The target is mRNA interferase.

Target sequence: MKRGDVYMVDLEPTHGREQRGHRPVVIVSPDAFNQATQLPVVAPITNGGDFARRIGFAVPLEGTSTSGVIRCDQPRVLDLKARNGRRIETLPPEIMDEVLARLATLFE

Starting nanobody, numbered sequentially along the chain: QVQLQESGGGLVQAGGSLRLSCAASGRTSNISAMGWYRQAPGKERELVATIGRGGITVYADSVRGRFTIARDNAKNTVYLQMNSLNPEDTAVYYCNAEDDDPETFETTYYWGQGTQVTVSS

Here is the predicted structure of the unmutated complex.
Amino acid sequence: MKRGDVYMVDLEPTHGREQRGHRPVVIVSPDAFNQATQLPVVAPITNGGDFARRIGFAVPLEGTSTSGVIRCDQPRVLDLKARNGRRIETLPPEIMDEVLARLATLFE
Amino acid sequence: QVQLQESGGGLVQAGGSLRLSCAASGRTSNISAMGWYRQAPGKERELVATIGRGGITVYADSVRGRFTIARDNAKNTVYLQMNSLNPEDTAVYYCNAEDDDPETFETTYYWGQGTQVTVSS
Repeated sequence: MKRGDVYMVDLEPTHGREQRGHRPVVIVSPDAFNQATQLPVVAPITNGGDFARRIGFAVPLEGTSTSGVIRCDQPRVLDLKARNGRRIETLPPEIMDEVLARLATLFE
Repeated sequence: QVQLQESGGGLVQAGGSLRLSCAASGRTSNISAMGWYRQAPGKERELVATIGRGGITVYADSVRGRFTIARDNAKNTVYLQMNSLNPEDTAVYYCNAEDDDPETFETTYYWGQGTQVTVSS
């Protein structure tokens, strides 16, 4: 599990209904942290988030296999193994630099 | 699963004021932002104003300084105070809510039925 890796993960069942899909997340925590904890910090990738984009906390994906926007306003810890996580790509450094810069402002 | 009810539209003379209201009901706990869009005949729907759960506001350039959006958290209601109206503000105004589901990582948009605002010269 490395910073910048995109994983497809299983979603929680809603109200006991059928699970309807997999959603992409990107690892934003450092490799040493991921190895030590096995619980990386991720940012979800969604098809929406207009308000987050307008206030500067969603980064659009372009030129990647994964589509959508990276939600820098929604970082969370996720157990990728428990959610059947499969790595699908690693994002370009240009995108990750922007994601990390926006996330860093949450802690300044 | 979220219903939006708009009110407050109507006919007003140029230079006048109107106040729009939009009440949200249903499962409102995941609404991250609420606001207003408008659509004039022959034009695309455009953002007017939006307000986040924490009170941060965003305005279209065309309405900044004339319109004010506010939120009453106790009533799950947003208000749009429209001052110094001109004929170019004539449109159907739609309430909008953005819902961020933390379990599915999906954003869902809910829309009201629209309320007509007509500004006569």

All structures and binding outcomes here are computed predictions, with no affinity measurements behind them.

## Trial 1: CDR3 positions 99 and 102

With D99->E + P102->I, predicted binding was stronger. Binder position 99 made no lasting contact before or after. I102 kept the proline's backbone hydrogen bond to target R76 and added packing against target Q74, while binder D100 now sat near the like-charged target D73. The extra packing is a plausible source of the gain, but neither mutation was tested alone. Both went into the template, the best design so far.

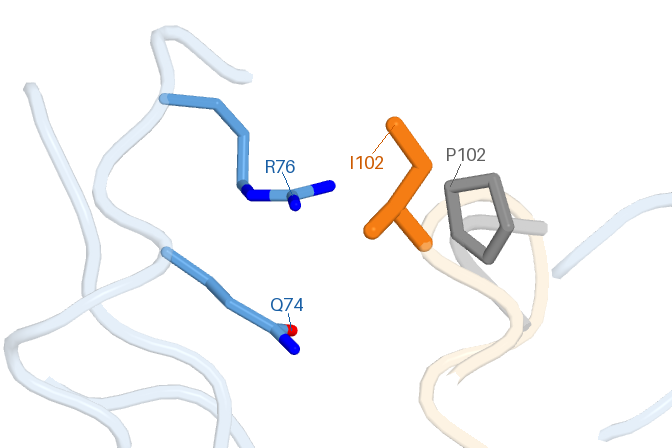
P102->I beside target Q74 and R76, with the old side chain gray, the new one orange and target residues blue. Here and below, any dashes link polar atoms that lie close in one sampled model; the text counts only contacts that most of the models share.

## Trial 2: CDR3 position 100

D100->Y was predicted to impair binding. Tyrosine traded a salt bridge with target R71 for packing on R71 and Q74. Binder E103 gained a salt bridge to target R76, but binder E98 and T107 lost hydrogen bonds to target G49 and R71. Pairing with R71 seemed worth more than escaping the repulsion from target D73.

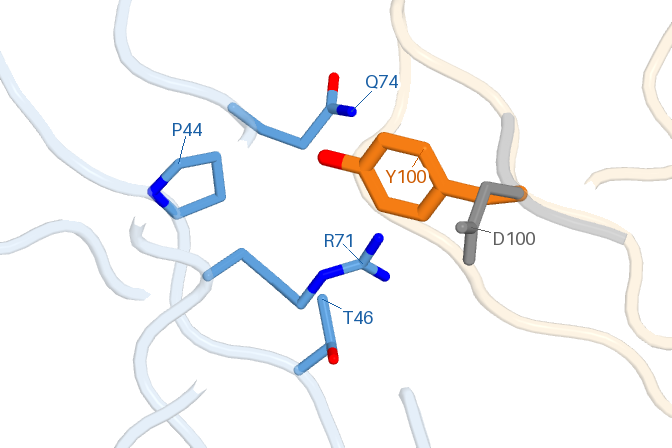
D100->Y with target P44, T46, R71 and Q74.

## Trial 3: CDR3 position 105

Predicted affinity fell with F105->Y. The phenylalanine had nestled among target L11, R23, V25, P44, R76 and L78. Tyrosine hydrogen-bonded to R76 but lost R23 and L78, and binder I56 came off target F51. A hydroxyl probably fits poorly in this largely hydrophobic pocket.

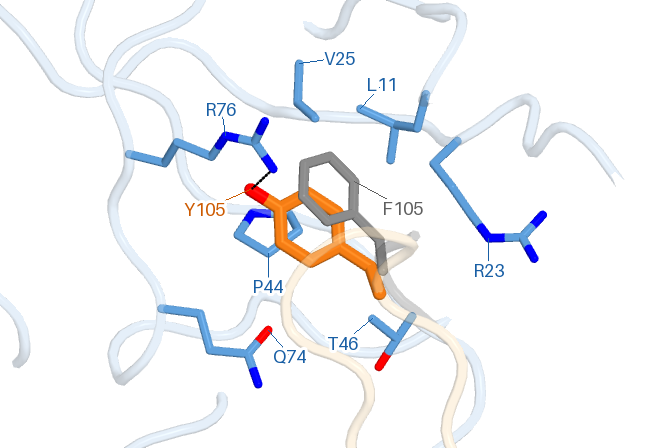
F105->Y with target L11, R23, V25, P44, T46, Q74 and R76.

## Trial 4: CDR2 position 50 and CDR3 position 98

T50->I + E98->K made predicted binding much weaker. Binder T50 had rested against target F51, and E98 had hydrogen-bonded to the backbone of target G49, D50 and F51. The variant had no reliable pose. Lysine cannot accept hydrogen bonds from backbone NH groups as a carboxylate can, which may explain this, though isoleucine could also have contributed.

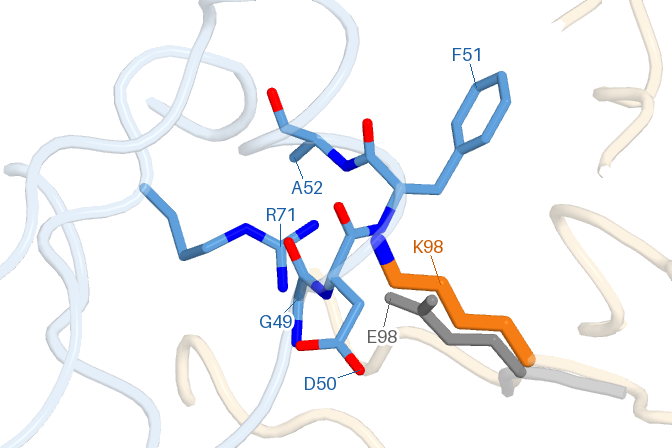
E98->K laid onto the template's pose, with target G49, D50, F51, A52 and R71.

## Trial 5: CDR2 position 52 and CDR3 position 100

Predicted affinity dropped sharply with G52->D + D100->E, and the model could not place the binder with confidence. Binder G52 had only grazed target F51, so a side chain there might crowd the ring. The longer E100 kept its charge but might have met target R71 differently. This trial could not separate the two effects.

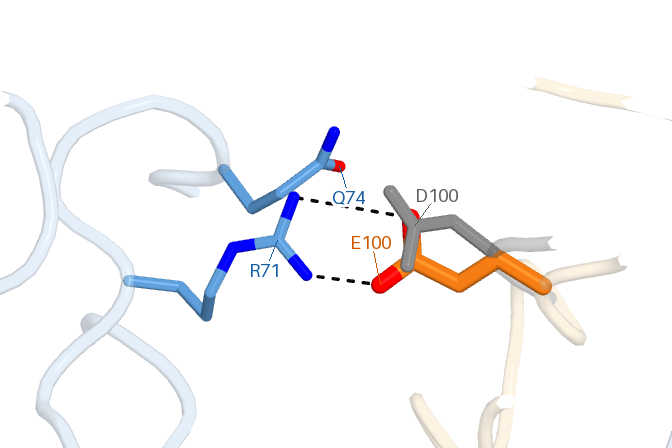
D100->E with target R71 and Q74.

## Trial 6: CDR1 position 27

R27->K left predicted binding about the same. The arginine's hydrogen bond to the backbone of target H15 disappeared, and lysine found no steady partner, suggesting that this contact contributed little. The template kept R27.

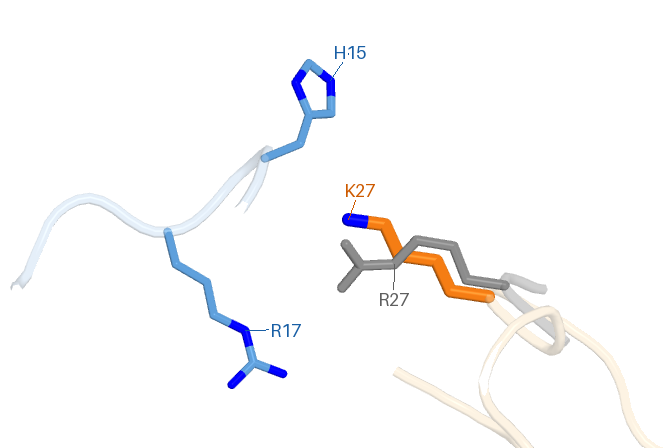
R27->K with target H15 and R17.

## Trial 7: CDR3 position 109

Predicted affinity hardly moved with Y109->D. Tyrosine had packed on target G48 and D50 and hydrogen-bonded to the G49 and D50 backbone, and aspartate kept none of this. Binder E98 also lost its bond to G49 and lay near the like-charged D50. The contacts do not explain why these losses cost so little. Y109 stayed.

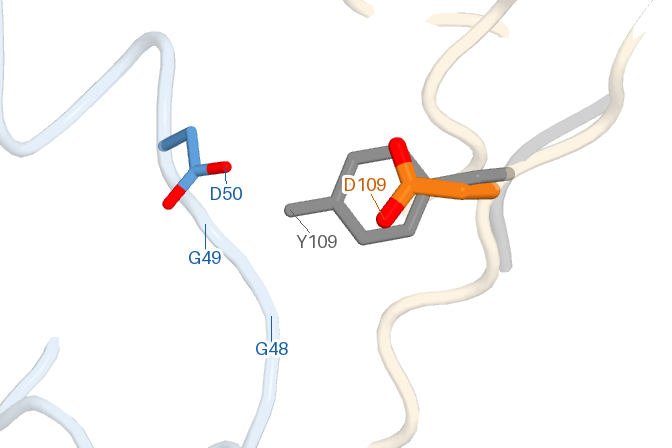
Y109->D with target G48, G49 and D50.

## Trial 8: CDR2 position 56

I56->L made no real difference to predicted binding. Isoleucine had leaned on target F51, whereas leucine leaned on I55 in the same helical region of the target. One hydrophobic contact apparently stood in for another, and I56 was retained.

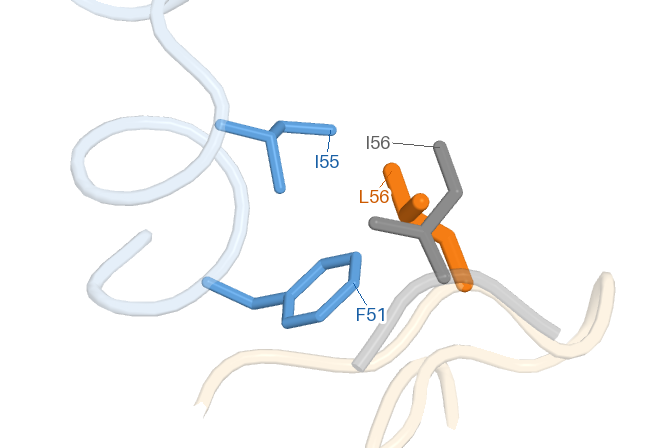
I56->L with target F51 and I55.

## Trial 9: CDR3 position 105

F105->R was predicted to impair binding severely, leaving no dependable pose. The likely reason is that it put a positive charge where phenylalanine had met target L11, V25, P44 and L78, with the target's own positive R23 and R76 alongside.

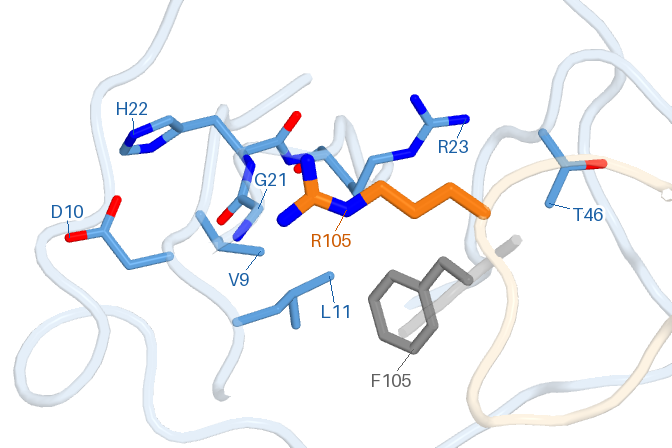
F105->R laid onto the template's pose, with target V9, D10, L11, G21, H22, R23 and T46.

## Trial 10: CDR2 position 52 and CDR3 position 99

With G52->R + E99->A, predicted binding was far weaker and the docking became uncertain. Binder E99 had no steady contact to lose, although it might have shaped the loop. Suspicion fell more on the bulky arginine replacing glycine next to target F51, but the pairing left that unproven.

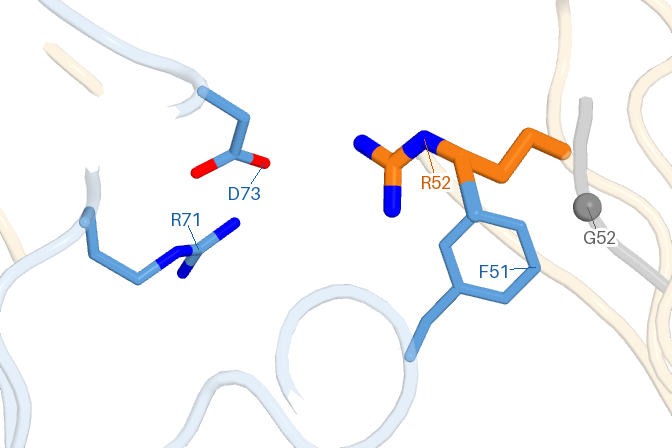
G52->R with target F51, R71 and D73.

## Trial 11: CDR3 position 102

Predicted binding was essentially unchanged by I102->Y. Tyrosine, like isoleucine, packed on target Q74 and kept the backbone hydrogen bond to target R76. That bond had now survived proline, isoleucine and tyrosine, as might be expected of a main-chain contact. I102 remained.

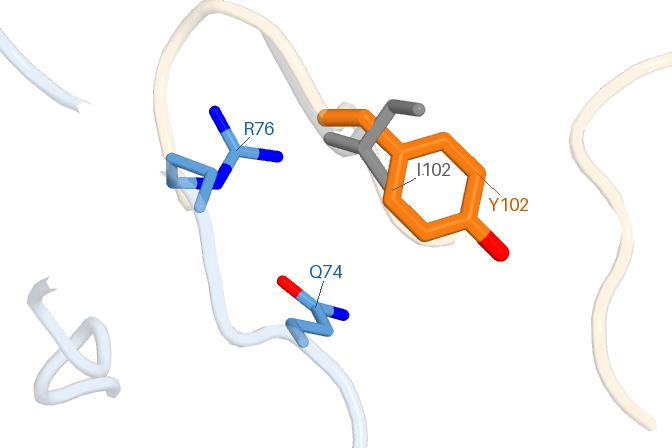
I102->Y with target Q74 and R76.

## Trial 12: CDR3 position 109

Y109->H caused a large fall in predicted affinity. The tyrosine's contacts with target G48, G49 and D50 gave way to a complex with no trustworthy pose. Since aspartate had shed those contacts harmlessly, their loss alone cannot explain the result.

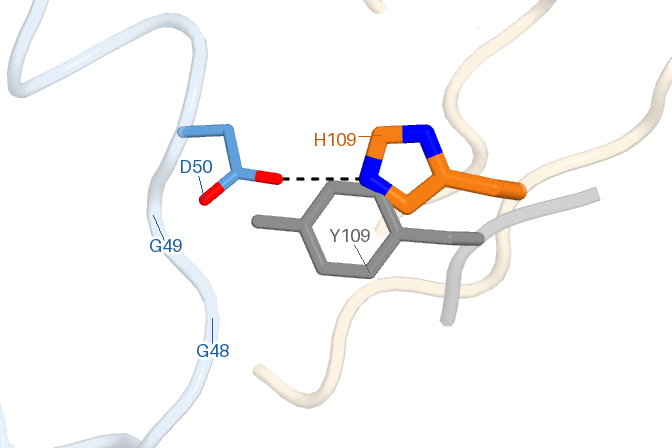
Y109->H with target G48, G49 and D50.

## Trial 13: CDR3 position 107

T107->V was predicted to improve binding. Threonine had packed on target G48 and hydrogen-bonded to target R71. Valine, similar in shape but with a methyl for the hydroxyl, gave up that bond and packed on target T46 as well as G48. Binder D100 gained a hydrogen bond to target Q74, while binder E98 lost its bond to target G49. The spot seemed to favor nonpolar packing, and V107 joined the template.

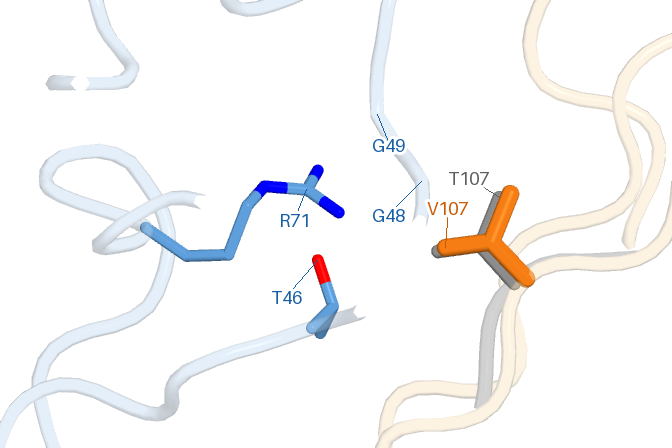
T107->V with target T46, G48, G49 and R71.

## Trial 14: CDR3 position 100

Predicted binding was weaker with D100->W. Tryptophan spread over target P44, T46, R71 and Q74 and still hydrogen-bonded to Q74, and binder E103 picked up target T14. The salt bridge to R71 was gone, however. As with tyrosine, more packing apparently could not replace the charge pair.

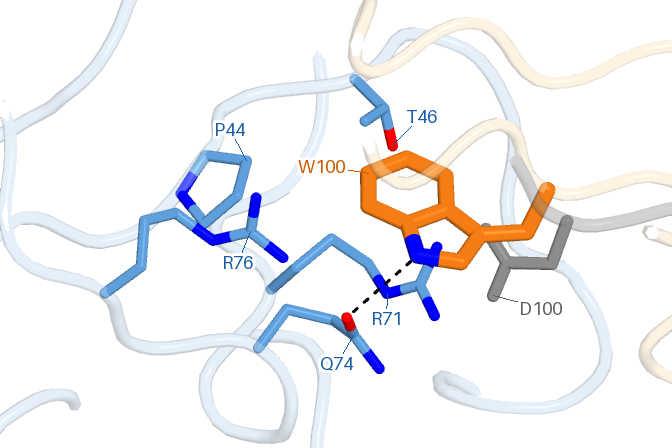
D100->W with target P44, T46, R71, Q74 and R76.

## Trial 15: CDR3 position 106

E106->D had little effect on predicted affinity. The shorter acid stopped packing on target R23 but preserved the salt bridge, so side-chain length seemed unimportant here. The template kept E106.

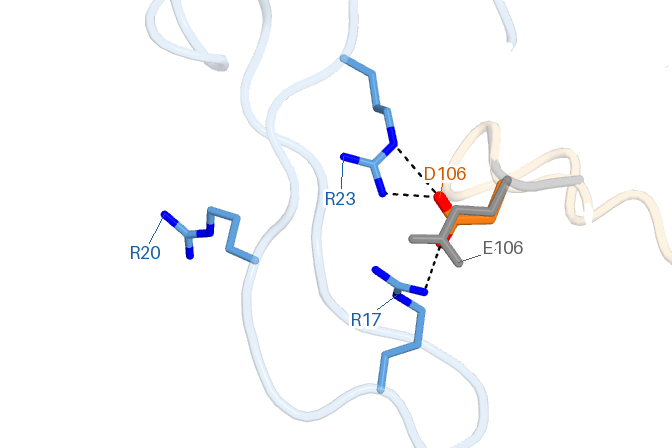
E106->D with target R17, R20 and R23.

## Trial 16: CDR3 position 104

Predicted affinity rose with T104->M. Threonine had touched only target T14, while methionine reached target L11, P13 and R20. Its long, flexible, nonpolar side chain probably extended the hydrophobic patch around binder F105, which also lay against L11. M104 was carried into the template.

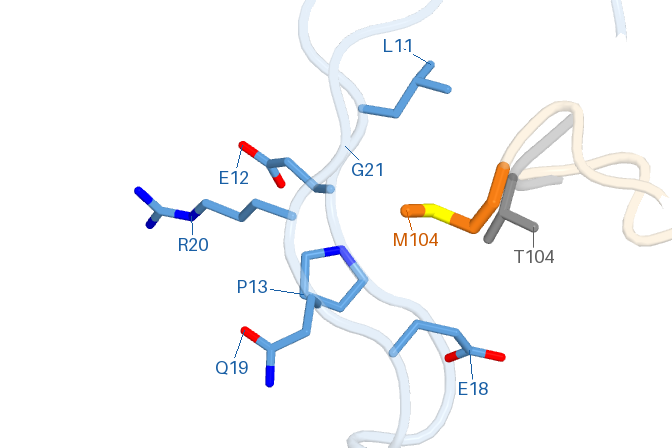
T104->M with target L11, E12, P13, E18, Q19, R20 and G21.

## Trial 17: CDR2 position 52

G52->E made predicted binding far weaker. Glutamate packed on target F51, but binder T50 lost its contact with that residue and binder E98 lost its hydrogen bond to the F51 backbone. E98 also sat near the like-charged target D50, and binder Y109 left target G48. Every variant with a side chain at 52, acidic or basic, had fared badly, which points to a lack of room, though only glutamate was tested alone.

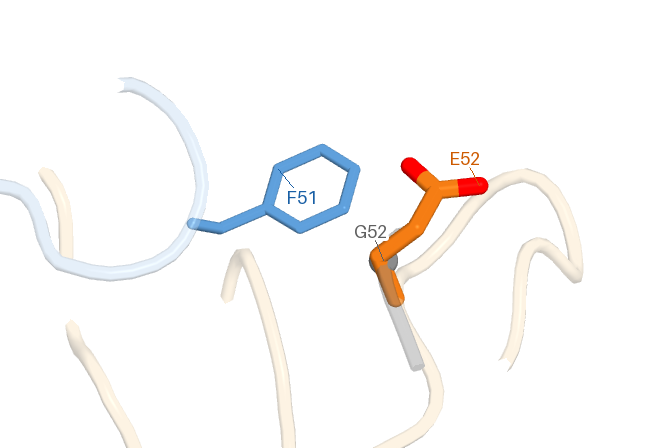
G52->E with target F51.

## Trial 18: CDR3 position 105

F105->K lowered predicted affinity steeply. Lysine abandoned the pocket and touched only target T14. Binder M104 shifted toward the vacancy, packing on target P44 and R76 and making a backbone hydrogen bond to target R23, but this did not compensate. As with arginine, the site appeared to reject a positive charge.

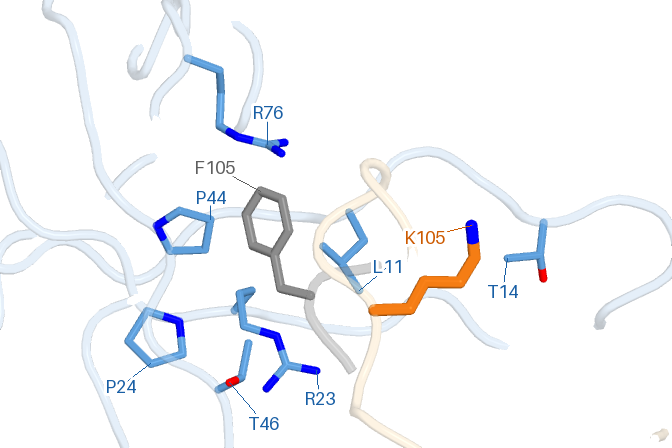
F105->K with target L11, T14, R23, P24, P44, T46 and R76.

## The final design

The best design came from trial 16 and carried D99->E + P102->I + T104->M + T107->V, all in CDR3. Its predicted binding was much stronger than the starting nanobody's, and its interface was modelled with confidence.

Final sequence: QVQLQESGGGLVQAGGSLRLSCAASGRTSNISAMGWYRQAPGKERELVATIGRGGITVYADSVRGRFTIARDNAKNTVYLQMNSLNPEDTAVYYCNAEEDDIEMFEVTYYWGQGTQVTVSS

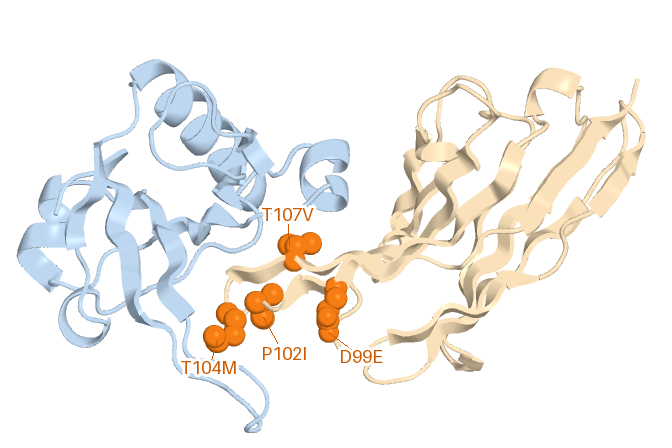
The final complex, with the target pale blue, the binder pale orange and side chains that differ from the start as orange spheres.

## What this target wants

The predictions favored a CDR3 anchored by F105 in the target pocket of L11, R23, V25, P44, R76 and L78. Nonpolar neighbors suited it: M104 against target L11, P13 and R20, V107 against target G48, and isoleucine or tyrosine at 102 against target Q74. Binder position 100 did best as aspartate, paired with target R71.

The other side of the modelled interface centered on target F51, surrounded by binder A33, T50 and I56, with binder E98 bonded to its backbone and glycine at 52 leaving room. Framework Y37, L47 and V58 met target R54 but were never varied. Conservative swaps at binder positions 27, 56 and 106 were tolerated.

The predictions argued against a hydroxyl or positive charge at binder position 105, aromatics at 100, side chains at 52, the T50->I + E98->K pair, and histidine at 109, even though aspartate was tolerated there.